Researcher: How does the starting minibinder sit on its target, a DUF2116 family Zn-ribbon domain-containing protein from Salibacter?

Target: MSERACLECGEKLRGRIDKRFCDADCRSSYHNRKHRDEDAYYRKINKKLKKNRCILNDLNDGGKTKISKLKLLQNGFNFNYFTHILRTKKGGIYFFCYDQGYIELDENMFLLVENKSED

Starting binder: SNLIIRFYILTMSARKGGEGLEEIYPLFPDGLKDVDRHIRNFIKLVEKELGKDAVKSFTLTLVLKEQ

Here is the predicted structure of the unmutated complex.
């Protein structure tokens, strides 16, 4: 015997087979809690992105700076977090944390770059 | 907990001859408010790097993803 339960309160559901909530209050509470959880996840990611940007900005003297991978890691840089990628046909792959970017020169060296926009 | 994360992949590209540029943004839903700014900034970059004629090749895709 299969049981269908409200996604918010867990009570047994009656009626249509596609019913997912007891009432409008359970539906609203469920969706409000999901939005809150999503927002917390987004803030966690943005905090890491902002930290990475600050590291790049602090190390980039004059807008083009060569730096070792080890130096980035020692400053706490996390290569898993970036906002976007810029690819060129010449084979350059630039990673950005907002307006601060980097490109690998070889296994141990990166070039830090800046993309200032007027927005 | 039943957490589903929605995000978009914004891809913008342009080219001229054998040269090209492509930017790829993973955007959270709140980031959609910034798409017009991303477009303007990318067009400026294309003009700077590839020239104004390359702007005619501009393409954009926006794809919804869920995890």
């Amino acid at each position: 015997m299969s049981e269908r339960a409200c996604l918010e309160c867990g009570e047994k559901l009656r009626g249509r087979i596609d019913k997912r909530f007891c009432d409008a209050d359970c539906r609203s509470s469920y969706h409000n809690r999901k939005h809150r959880d999503e927002d917390a996840y987004y803030r966690k990611i943005n905090k890491k992105l902002k930290k990475n940007r600050c590291i790049l900005n602090d190390l980039n003297d004059g807008g083009k700076t060569k730096i070792s991978k080890l130096k980035l890691l020692q400053n706490g840089f996390n290569f898993n977090y970036f906002t976007h990628i810029l690819r060129t046909k010449k084979g350059g792959i630039y990673f950005f944390c907002y307006d601060q970017g980097y490109i690998e020169l070889d296994e141990n060296m990166f070039l830090l770059v800046e993309n200032k926009s007027e927005d | 907990s039943n957490l589903i994360i929605r995000f978009y992949i914004l891809t913008m590209s342009a080219r001229k001859g054998g040269e090209g540029l492509e930017e790829i943004y993973p955007l959270f839903p709140d980031g959609l408010k910034d798409v017009d700014r991303h477009i303007r900034n990318f067009i400026k970059l294309v003009e700077k790097e590839l020239g104004k004629d390359a702007v005619k090749s501009f393409t954009l895709t926006l794809v919804l993803k869920e995890q």

Modeller: The binder's second strand pairs with the target's strand through backbone hydrogen bonds to I85, R87 and K89. Binder L3, I5, F28 and P29 rest against a target helix bearing D37, E38, Y41, Y42 and I45, while the binder's helix reaches target L86 and D119. All structures and binding effects here are computed, not measured, and may be mistaken.

Researcher: Each round makes swaps in the baseline, the best binder so far. What does N2E+I5W do?

Modeller: It is predicted to bind worse and is dropped. Binder N2, in a loop, has no steady contact, but I5, in the first strand, nestles against target Y41 and Y42. Tryptophan may be too bulky there, though the variant's placement is too uncertain to tell.

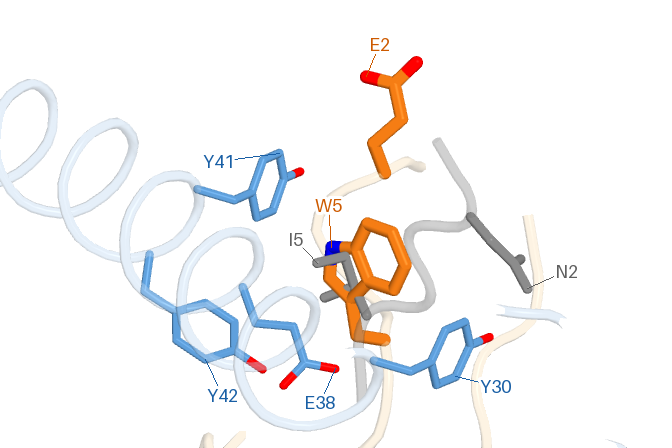
N2E+I5W overlaid on the baseline pose near target E38, Y41 and Y42, with old side chains gray, new ones orange and target residues blue. Each close-up shows one of several predicted models, with close polar atoms joined by dashes; the discussion ignores those that don't recur across predictions.

Researcher: And E22D+N41S, in the pairing strand and helix?

Modeller: Predicted binding is reduced, with no reliable pose. Binder E22 makes a backbone hydrogen bond and a salt bridge to target R87, and N41 hydrogen-bonds to target D119. Both replacements are shorter and might fall out of reach.

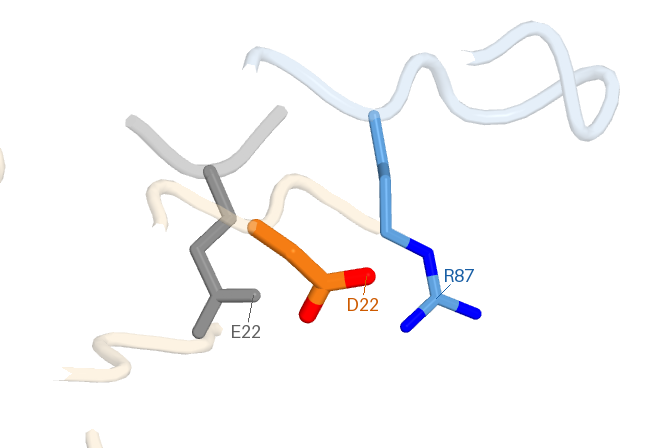
E22D beside target R87.

Researcher: What about E22L+R40N?

Modeller: This is expected to hurt. It removes the charges behind two salt bridges, binder E22 to target R87 and the binder helix's R40 to target D119. Either loss could matter, but the new arrangement is unresolved.

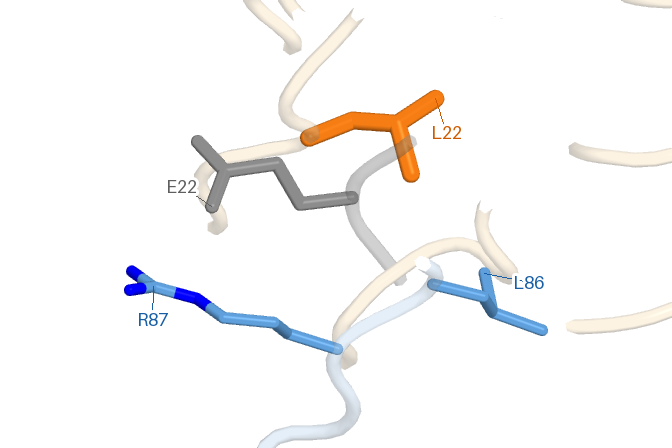
E22L overlaid on the baseline pose near target L86 and R87.

Researcher: How does N2M+P29A fare?

Modeller: The pair is predicted to impair binding. Binder P29, at the start of the helix, lies against target Y42. Alanine offers less surface and rigidity, a possible explanation without a trustworthy pose to support it.

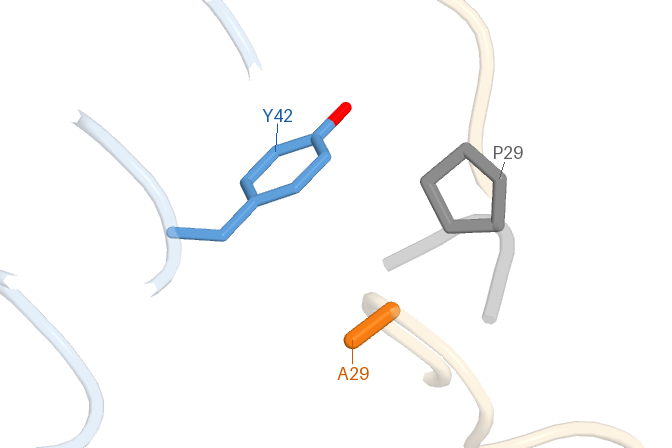
P29A overlaid on the baseline pose near target Y42.

Researcher: What about G31D+R37K, both in the helix?

Modeller: Predicted binding is improved, and this becomes the baseline. Binder position 31 has no steady contact either way, and K37 only grazes target D119, which arginine leaned on. Elsewhere, the binder's terminal Q67 now meets target Y41. The contacts at the swapped positions don't explain the gain.

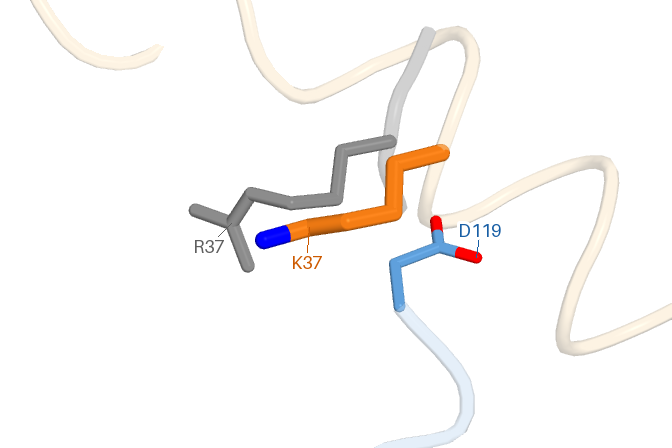
R37K beside target D119.

Researcher: And R6F+F28K?

Modeller: It is predicted to bind far worse, with no dependable placement. In this baseline, R6 in the first strand forms a salt bridge with target E38 and a hydrogen bond involving backbone with target Y42. The binder's loop residue F28 covers target Y42 and I45. The swaps remove a paired charge and put a charge on a hydrophobic patch, and either could be costly.

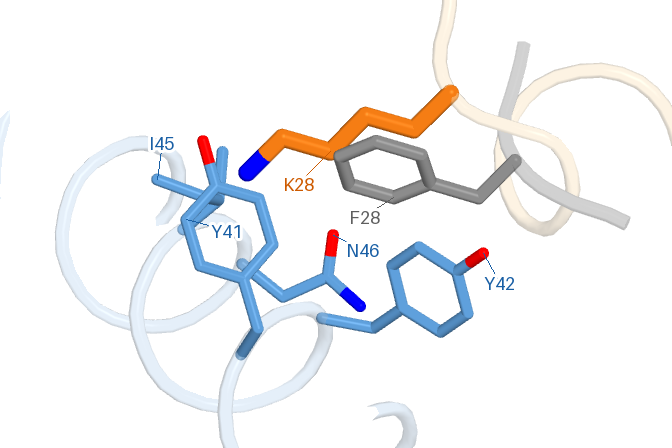
F28K overlaid on the baseline pose near target Y42, I45 and N46.

Researcher: What happens with R6Y+Y25R?

Modeller: This is expected to hurt badly. Tyrosine cannot keep the salt bridge to target E38. Binder Y25, in the pairing strand, touches and hydrogen-bonds to target H84, and arginine may replace its ring poorly. The variant's own contacts are uncertain.

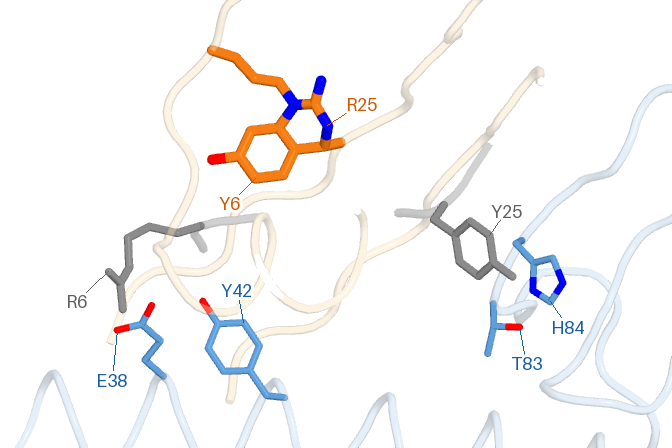
R6Y+Y25R overlaid on the baseline pose near target E38, Y42, T83 and H84.

Researcher: And E22W+N41K?

Modeller: Predicted binding is sharply reduced, and no clear pose emerges. Binder N41 now only brushes target D119, so it has little contact to lose. Tryptophan at 22 gives up the salt bridge to target R87 and might crowd the paired strands.

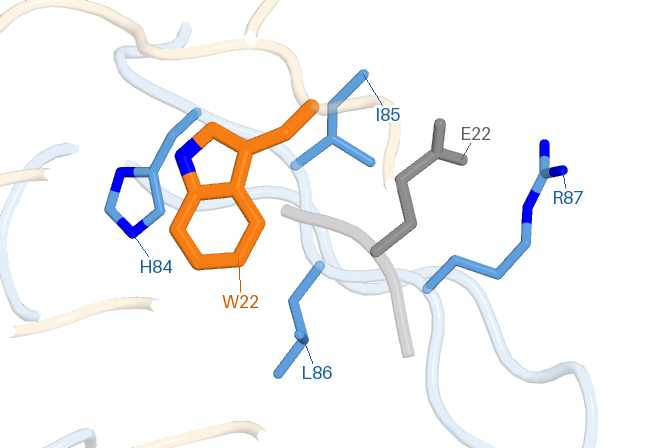
E22W overlaid on the baseline pose near target H84, I85, L86 and R87.

Researcher: How about N2H+P29G?

Modeller: It is predicted to be strongly deleterious. Binder N2 now has a backbone hydrogen bond with target K34, which need not depend on its side chain. Glycine removes the proline ring from target Y42 and may loosen the helix, though the binding mode is unresolved.

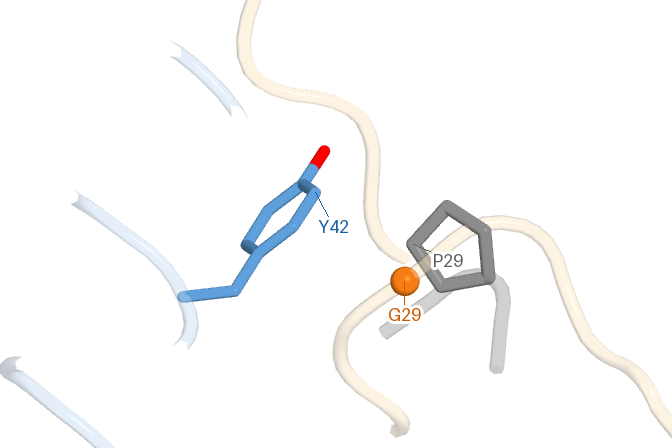
P29G overlaid on the baseline pose near target Y42.

Researcher: What does L3K+F28N do, in two loops?

Modeller: The variant is predicted to bind much worse and cannot be placed reliably. Binder L3 lies against target D37 and E38, where lysine looks complementary in charge. Any benefit may be outweighed by leaving only a small polar asparagine over target Y42 and I45.

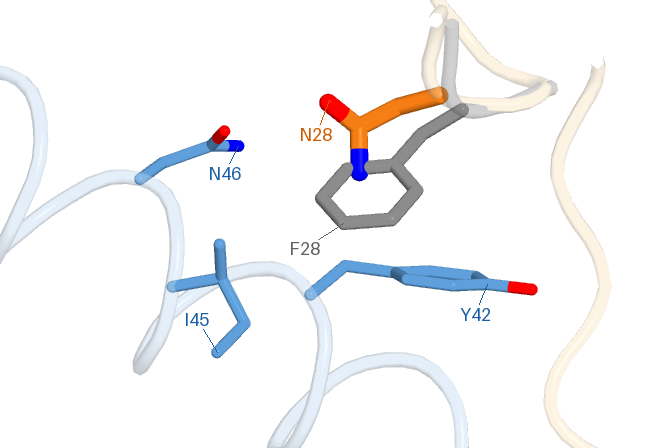
F28N overlaid on the baseline pose near target Y42, I45 and N46.

Researcher: And E49R+Q67Y?

Modeller: Together they are predicted to impair binding severely. The binder helix's E49 holds target K89 by a salt bridge and a backbone hydrogen bond, so arginine could bring repulsion. Binder Q67 touches target Y41, but with the pose in doubt, tyrosine's effect there is unknown.

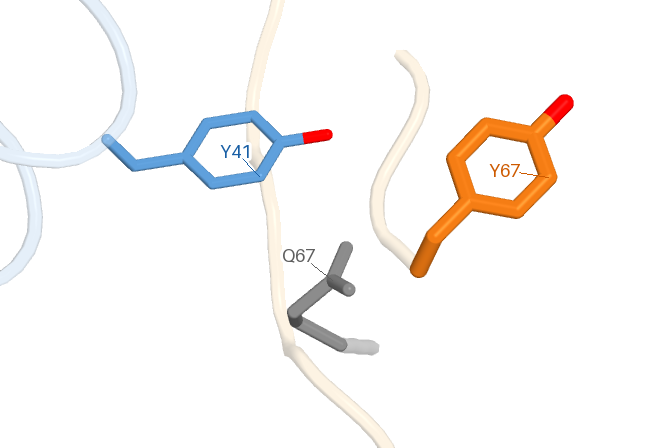
Q67Y overlaid on the baseline pose near target Y41.

Researcher: What about N2D+Y25Q?

Modeller: Predicted binding is greatly reduced, again without a credible pose. Aspartate might suit the neighbouring target K34, but glutamine takes away the aromatic ring beside target H84, perhaps the larger effect.

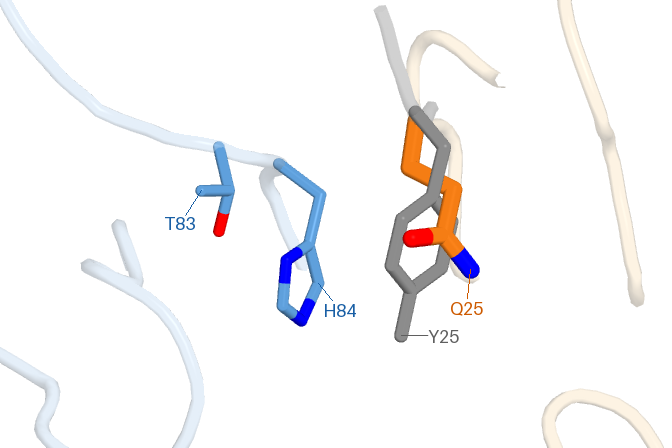
Y25Q near target T83 and H84.

Researcher: And E23M+V55E?

Modeller: This is expected to help greatly and becomes the baseline. In the pairing strand, binder M23 contacts target H84 and L86, as glutamate did, but an uncharged, hydrophobic side chain plausibly suits that surface better. Position 55, in the binder's third strand, has no steady contact before or after. Neither swap is isolated, so neither can take the credit.

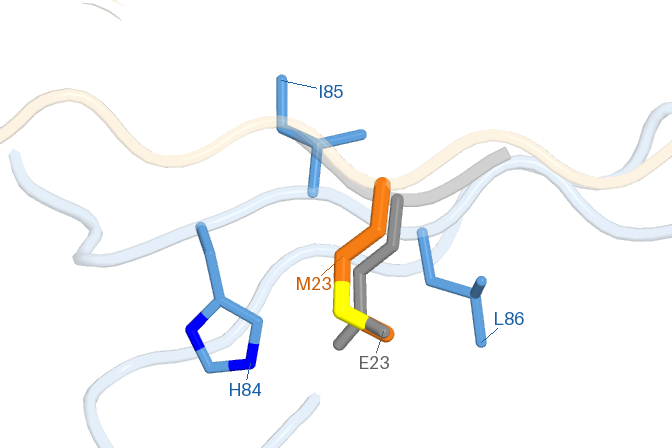
E23M beside target H84, I85 and L86.

Researcher: How does P26I+L50F fare?

Modeller: It is predicted to be beneficial, and both swaps carry forward. Binder P26 rests on target T83 but lacks a backbone NH. Isoleucine has one and makes a backbone hydrogen bond with T83, apparently extending the strand pairing. On the helix, F50 lies against target K89, which leucine scarcely reached. Binder I24 also gains side contact with target I85, and F28 with target N46.

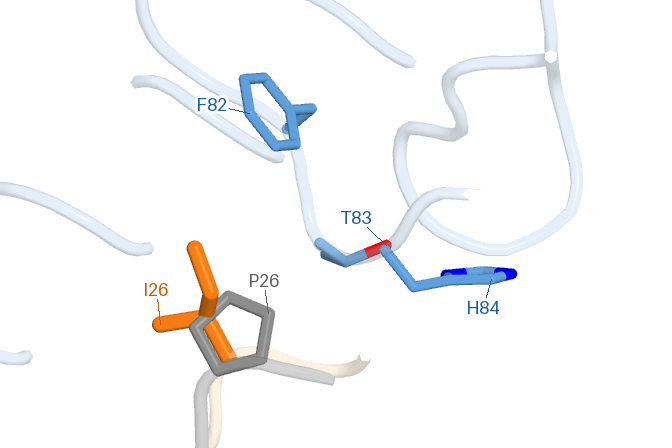
P26I beside target F82, T83 and H84.

Researcher: What about I5Y+Y25D?

Modeller: This pair is predicted to bind far worse. Tyrosine may crowd target Y41 and Y42 where isoleucine fits, and aspartate removes the ring against target H84. With no settled pose, both explanations are tentative.

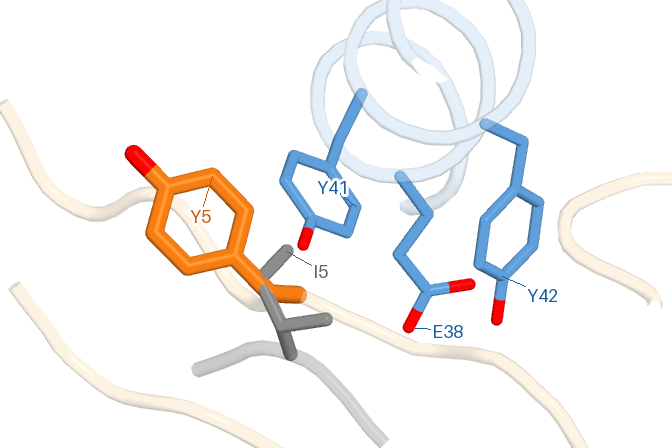
I5Y near target E38, Y41 and Y42.

Researcher: And N2I+F50E?

Modeller: Predicted binding is essentially unchanged, so the baseline stays. Binder I2 keeps the backbone hydrogen bond with target K34. E50 still touches target K89 and adds a salt bridge, but binder E49 loses its own, so one charge pair seems simply to replace another.

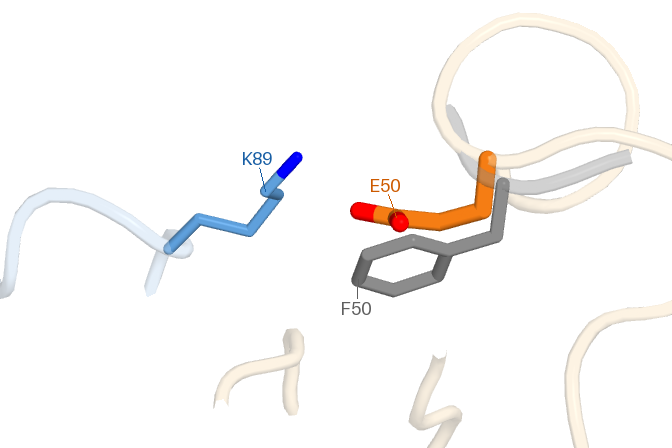
F50E beside target K89.

Researcher: What does G20M+M23F do in the pairing strand?

Modeller: It is predicted to be neutral and is not kept. Binder M20 contacts target T88 and K89, which glycine only skims, F23 retains target H84 and L86, and G18 gains a backbone hydrogen bond with K89. Perhaps offsetting that, binder L21 leaves target T88, L45 leaves target L86, and E49 loses its salt bridge.

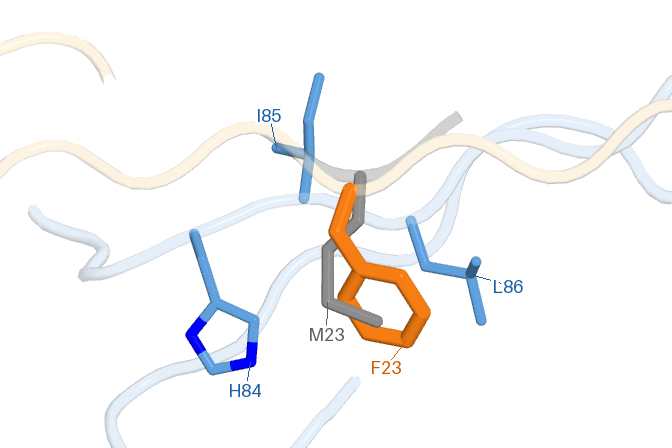
M23F beside target H84, I85 and L86.

Researcher: How about E19P+K37Y?

Modeller: That is expected to hurt, so it is dropped. In the pairing strand, proline still touches target K89 but loses binder E19's salt bridge to it. On the helix, Y37 loses lysine's contact with target D119. Both swaps remove a charge near an opposite one, which may explain the decline.

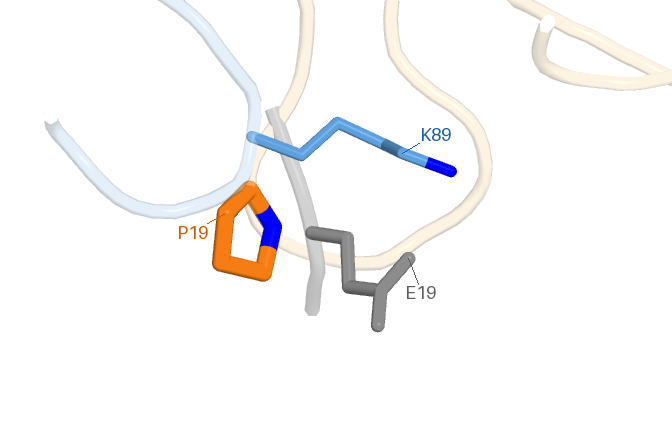
E19P beside target K89.

Researcher: And E22Q+F28Y?

Modeller: Predicted binding is about the same, and the baseline stands. Binder Q22 keeps the backbone hydrogen bond with target R87, and this baseline's E22 has no salt bridge to lose. Y28 still covers target Y42 and I45, though not N46. Binder I26 gains target F82, while I24 and L45 lose side contacts with target I85 and L86 respectively.

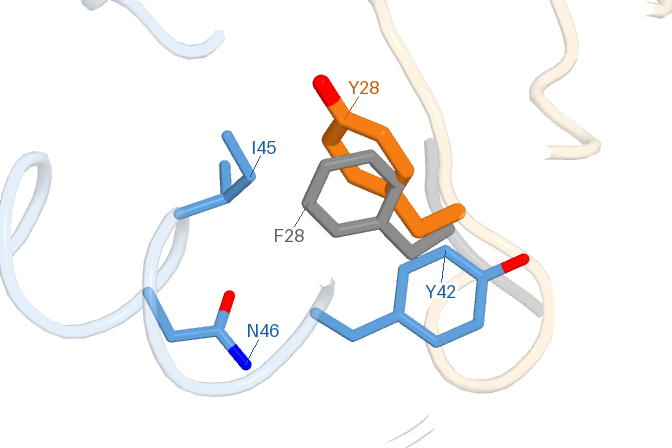
F28Y beside target Y42, I45 and N46.

Researcher: Which design comes out best overall?

Modeller: The one carrying E23M+P26I+G31D+R37K+L50F+V55E. It is predicted to bind far better than the start, with a confidently modelled interface.

Final binder: SNLIIRFYILTMSARKGGEGLEMIYILFPDDLKDVDKHIRNFIKLVEKEFGKDAEKSFTLTLVLKEQ

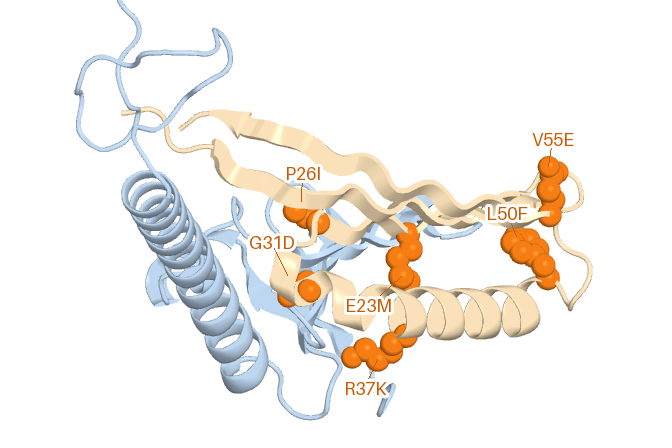
The final complex, with the target pale blue, the binder pale orange and changed side chains as orange spheres.

Researcher: What does this target want from a binder?

Modeller: The predictions favor a strand whose positions 22, 24 and 26 pair by backbone with target R87, I85 and T83, with isoleucine rather than proline at 26. They favor hydrophobic L21 and methionine or phenylalanine at 23 over target L86, and tyrosine at 25 beside target H84. Against the target helix around Y41, Y42 and I45, they favor compact I5, an aromatic ring at 28 and proline at 29. Around the edges, they favor binder R6 facing target E38, acidic residues such as E19 and E49 facing target K89, and a basic residue at 37 near target D119.

Predictions disfavor designs with large aromatics at 5, non-aromatic polar residues at 25 or 28, a smaller residue at 29, reversed charge at 49, or aspartate, leucine or tryptophan at 22, where glutamine is tolerated. Because every swap comes paired with another, each preference remains an inference.